Client: The target is a subtilisin inhibitor domain-containing protein from Streptomycetaceae, with this sequence: MRWIRRATRPRWSDRFGRGGPAGGSSVRVISLRIRAALSAVALALLTATPARATPFPDSHLTLRVIAAETGEPIGAAELLCHPADGSHPQARAACDALDLAGGNFDQLKARTGVLCNDLYAPVAATADGSWAGMAVHWRQTFANSCGLHTRTDPVFRF

My starting design is a 90-residue minibinder: SLLLAVQLKILDKLGDIFESRAEEILSAESREEVEEILDEIQNEGMKMFNEVVNPEDFSPEQLYALSKTLAQGYQAAVAAVWEELDELNQ

Where does it sit?

Consultant: Against a largely hydrophobic target helix, from Ser26 to Leu46, and a neighbouring surface that includes Asp58, Asp99 and the Trp131 to Ala135 loop. All structures and binding changes here are computed predictions, with no laboratory measurement behind them.

Client: What do the binder mutations Tyr64→Leu and Leu85→Asn do?

Consultant: Predicted affinity decreases sharply, and the variant has no reliable placement on the target. Tyr64 hydrogen-bonds to target Ser59 and rests against His82, Trp131 and Ala132, whereas Leu85 only grazes target Trp3. Losing the tyrosine is the likelier cause, though the mutations come together.

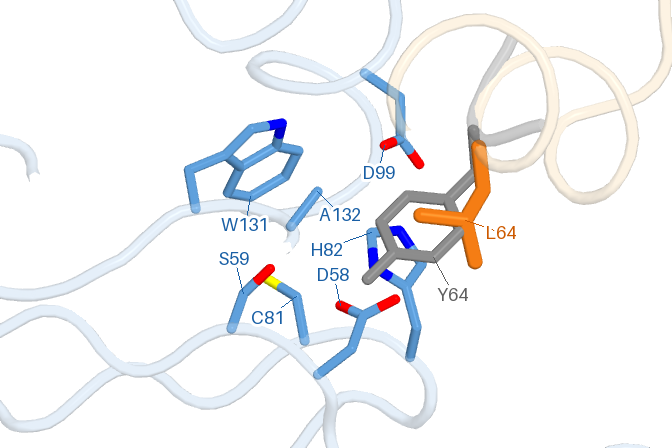
Tyr64→Leu near target Ser59, His82 and Trp131, with the old side chain gray, the new one orange and target residues blue. Each close-up shows one of several predicted models, with close polar atoms joined by dashes; the discussion ignores those that don't recur across predictions.

Client: And Leu4→Met with Asn50→Ser?

Consultant: Predicted affinity increases, making this the reference, the design to beat. In the binder's first helix, Leu4 meets target Leu46, while the longer, flexible methionine also reaches Leu45. Ser50, like the asparagine, touches target Gln107. Either mutation could be responsible.

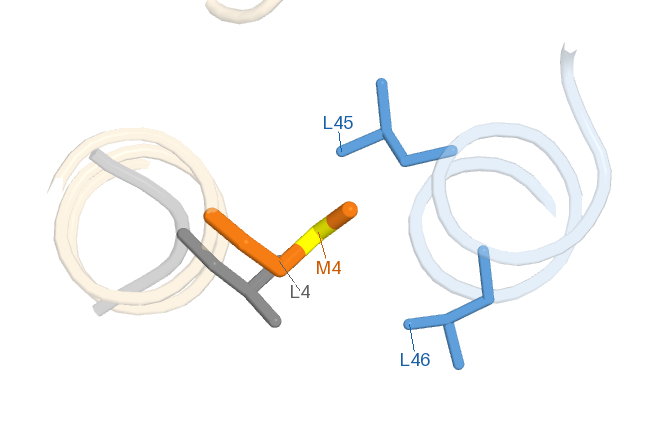
Leu4→Met beside target Leu45 and Leu46.

Client: What about Phe18→Tyr and Ala22→Arg?

Consultant: They are expected to hurt badly. Residue 18 stays against target Ile34, and Arg22 turns faint contacts into packing with target Val27 and Ile30 and a hydrogen bond to Ser31. Elsewhere, binder Gln42 and Leu70 lose contacts with the target loop. The added bulk may shift the binder.

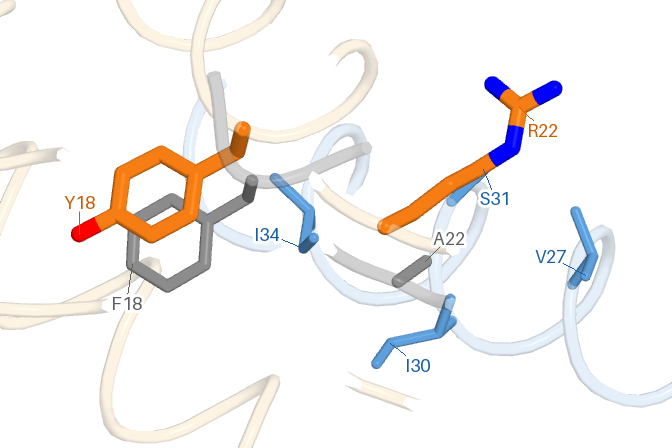
Phe18→Tyr and Ala22→Arg with target Val27, Ile30, Ser31 and Ile34.

Client: Leu85→Ile?

Consultant: Predicted affinity is essentially unchanged, so the reference stays. Both hydrophobic side chains lie against target Trp12, and isoleucine's extra contact with Phe16 brings no evident benefit.

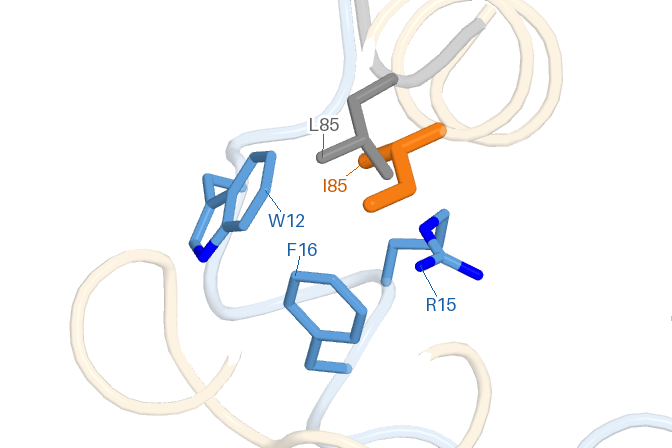
Leu85→Ile near target Trp12 and Phe16.

Client: How does Glu29→Leu fare?

Consultant: The predicted effect is strongly negative. This binder loop residue goes from brushing target Arg9 and Pro10 to brushing Trp12, Ser13 and Phe16. Binder Tyr64 also switches its hydrogen bond from target Ser59 to Asp58, but the contacts don't readily explain so large a loss.

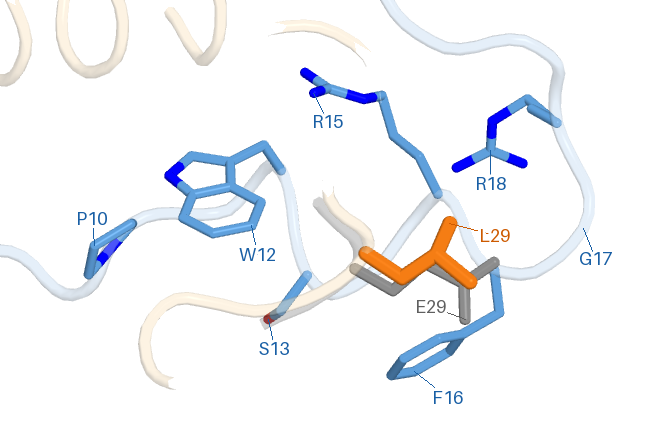
Glu29→Leu near target Pro10, Trp12, Ser13 and Phe16.

Client: What happens with Lys68→Arg and Gln75→Asn?

Consultant: They are expected to help, and both join the reference. In the third helix, Arg68 keeps lysine's contact with target Ala132 but lacks its salt bridge to Asp58 in this model. The shorter Asn75 preserves the hydrogen bond to target Gly133's backbone. No new contact accounts for the gain.

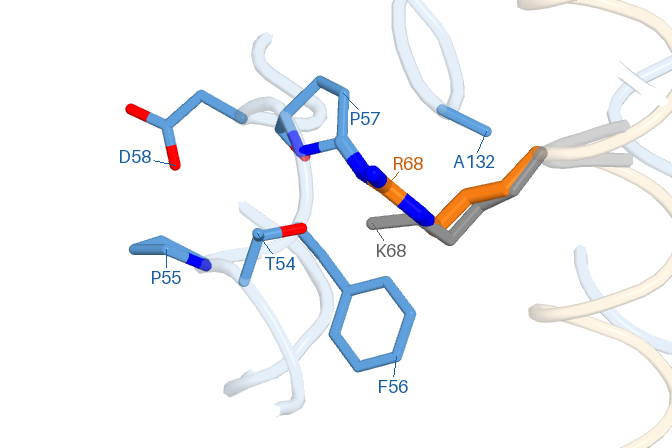
Lys68→Arg with target Asp58 and Ala132.

Client: Gln42→Ala?

Consultant: Predicted affinity decreases. From the second helix, glutamine lies against target Met134 and hydrogen-bonds to the backbone of Ala135. Alanine lacks both the reach and the amide, which probably explains the loss.

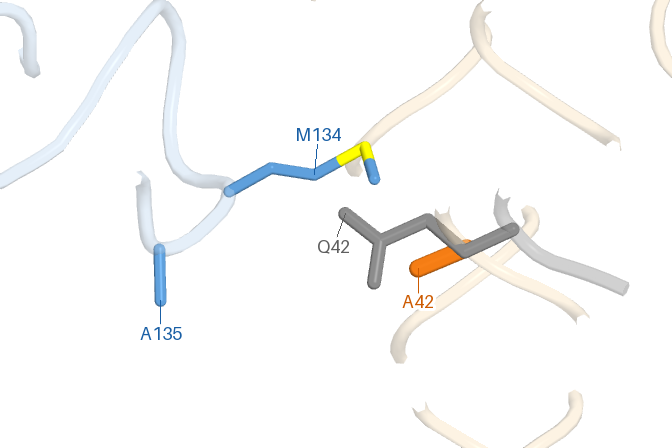
Gln42→Ala beside target Met134 and Ala135.

Client: And Leu63→Gly with Val81→Glu?

Consultant: Predicted affinity falls steeply. Glycine gives up leucine's packing against target Leu100 and can destabilize a helix. Glu81 keeps target Ile30 but loses Ile34, placing a charge on a hydrophobic surface. Binder Tyr64 also loses several partners. Either mutation could do the damage.

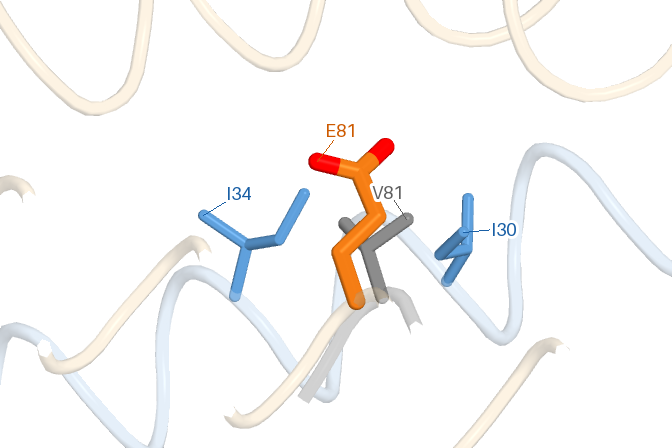
Val81→Glu beside target Ile30 and Ile34.

Client: What of Leu14→Tyr and Tyr64→Met?

Consultant: This pair has a large negative predicted effect. Residue 14 scarcely reaches target Leu38 in either form. Met64 retains target His82 but loses the Ser59 hydrogen bond and the packing with Trp131 and Ala132, again suggesting that the ring and hydroxyl matter.

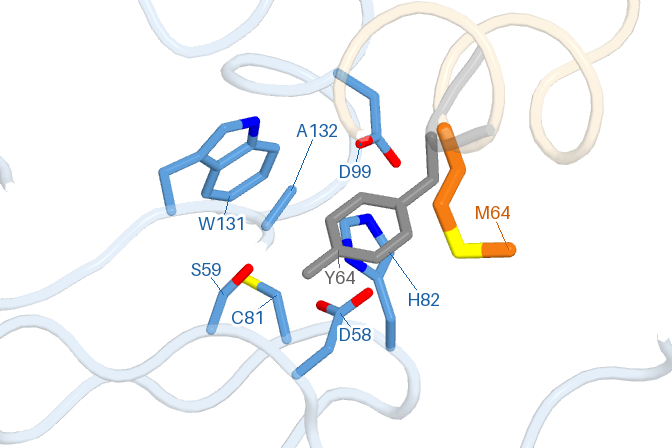
Tyr64→Met among target Ser59, His82, Trp131 and Ala132.

Client: Pro60→Leu?

Consultant: The predicted effect is positive, and this becomes the reference. Proline, early in the third helix, only skims target His82 and Asp99. Leucine settles against target Asp96 and Leu100, plausibly extending the hydrophobic contact that binder Leu63 makes there.

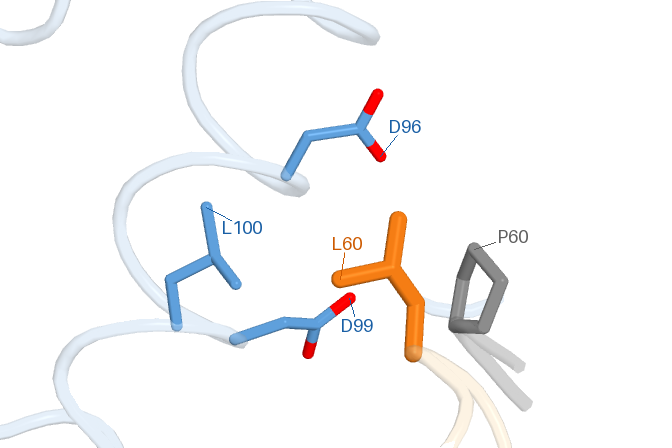
Pro60→Leu with target Asp96, Asp99 and Leu100.

Client: How about Glu23→Tyr and Ala71→Phe?

Consultant: Predicted affinity decreases greatly. Residue 23 trades a faint contact with target Val27 for Pro21 and Ala22. Ala71 fits against target Gly133 and Met134, while phenylalanine meets Trp131 and Met134. Binder Gln42 loses its hydrogen bond and Leu70 its Met134 contact, so the ring may crowd this loop, though Tyr23 could contribute.

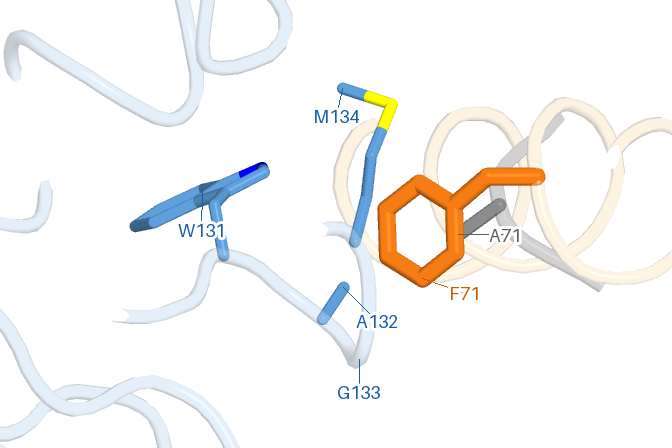
Ala71→Phe against the target stretch from Trp131 to Met134.

Client: Ser67→Gln with Val78→Ala?

Consultant: That variant is expected to hurt. Serine hardly engages the target, whereas glutamine hydrogen-bonds to Trp131 and the backbones of Asp99 and Gly103. Residue 78 has no lasting target contact either way. The new bonds may not repay the cost of burying an amide, or losing valine may loosen the binder's fold.

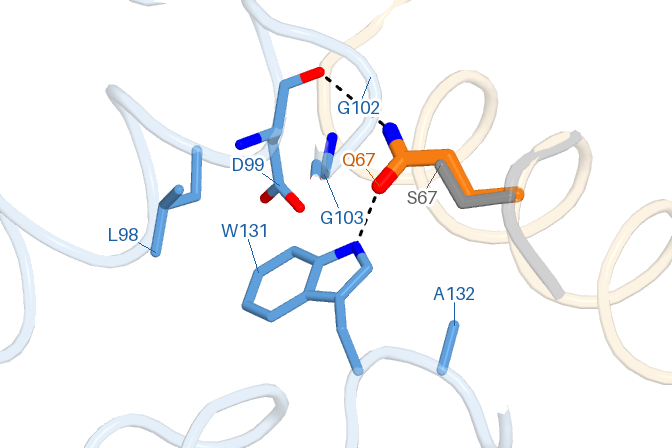
Ser67→Gln among target Asp99, Gly102, Gly103 and Trp131.

Client: Tyr64→Arg?

Consultant: Predicted affinity drops heavily. Arginine forms salt bridges with target Asp96 and Asp99, but forfeits tyrosine's hydrogen bonds to Asp58 and Ser59 and its packing with Trp131 and Ala132. Binder Arg68 also loses the Asp58 salt bridge it makes in the current reference. As a lone mutation, this is the clearest evidence that the position favors tyrosine.

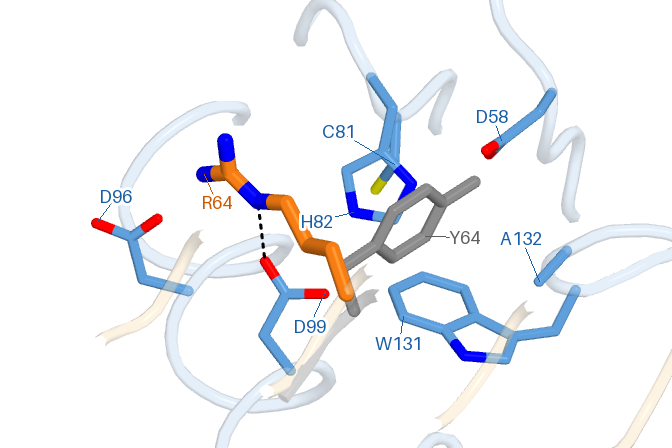
Tyr64→Arg with target Asp58, His82, Asp96, Asp99 and Trp131.

Client: And Val34→Met?

Consultant: The predicted effect is neutral, leaving the reference in place. The side chain exchanges target Trp3 for Phe16, apparently one aromatic partner for another of similar worth.

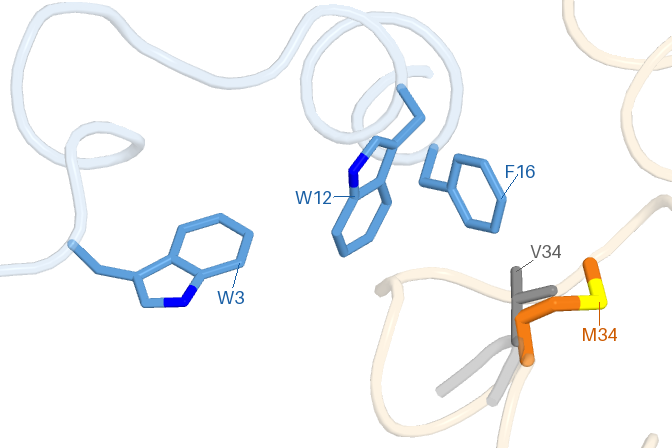
Val34→Met near target Trp3, Trp12 and Phe16.

Client: What do Met4→Ile and Arg31→Asn do?

Consultant: Predicted affinity holds about level, so neither is kept. Ile4 loses target Leu45 and only grazes Leu46, while Asn31 drops arginine's marginal contact with target Trp3. That cautions against crediting methionine's reach for the earlier gain.

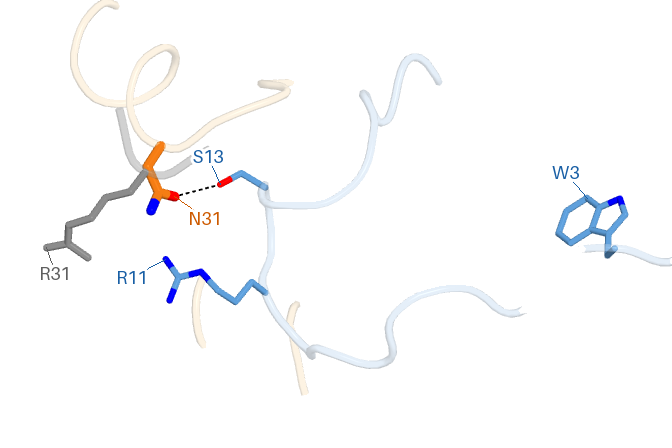
Arg31→Asn near target Trp3, Arg11 and Ser13.

Client: Which design comes out best overall?

Consultant: The one carrying Leu4→Met, Asn50→Ser, Pro60→Leu, Lys68→Arg and Gln75→Asn. Its predicted affinity is far above the start's, and its interface is modelled with confidence: SLLMAVQLKILDKLGDIFESRAEEILSAESREEVEEILDEIQNEGMKMFSEVVNPEDFSLEQLYALSRTLAQGYNAAVAAVWEELDELNQ

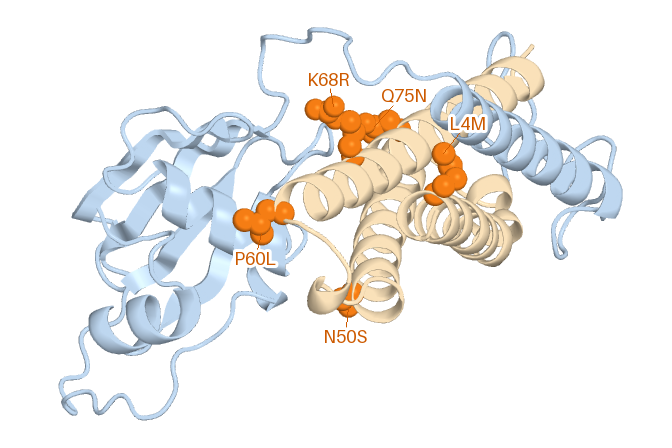
The whole final complex, with the target pale blue, the binder pale orange and side chains that differ from the start as orange spheres.

Client: So what does this target want from a binder?

Consultant: The predictions favor tyrosine at binder position 64, pairing a ring with hydrogen bonds to target Asp58 and Ser59, and leucine at 60, beside Leu63, against target Leu100. At the target's Met134 loop they favor Gln42's long amide side chain, an amide at 75 and probably a small residue at 71.

Along the target helix, the model has hydrophobic binder Leu8, Leu11, Phe18, Leu26 and Val81. Binder Asp12, Asp16 and Glu19 pair with target Arg35, and Glu83, Glu84 and Glu87 with target Arg33, although no variant tests those charges. Positions 34 and 85 tolerate the hydrophobic swaps tried.

The predictions argue against replacing Tyr64, shortening Gln42 or putting leucine at 29. Less certainly, since these come from paired mutations, they disfavor bulk at 22 or 71, glycine at 63 and charge at 81. Extra hydrogen bonds or salt bridges are not expected to help when they cost existing contacts.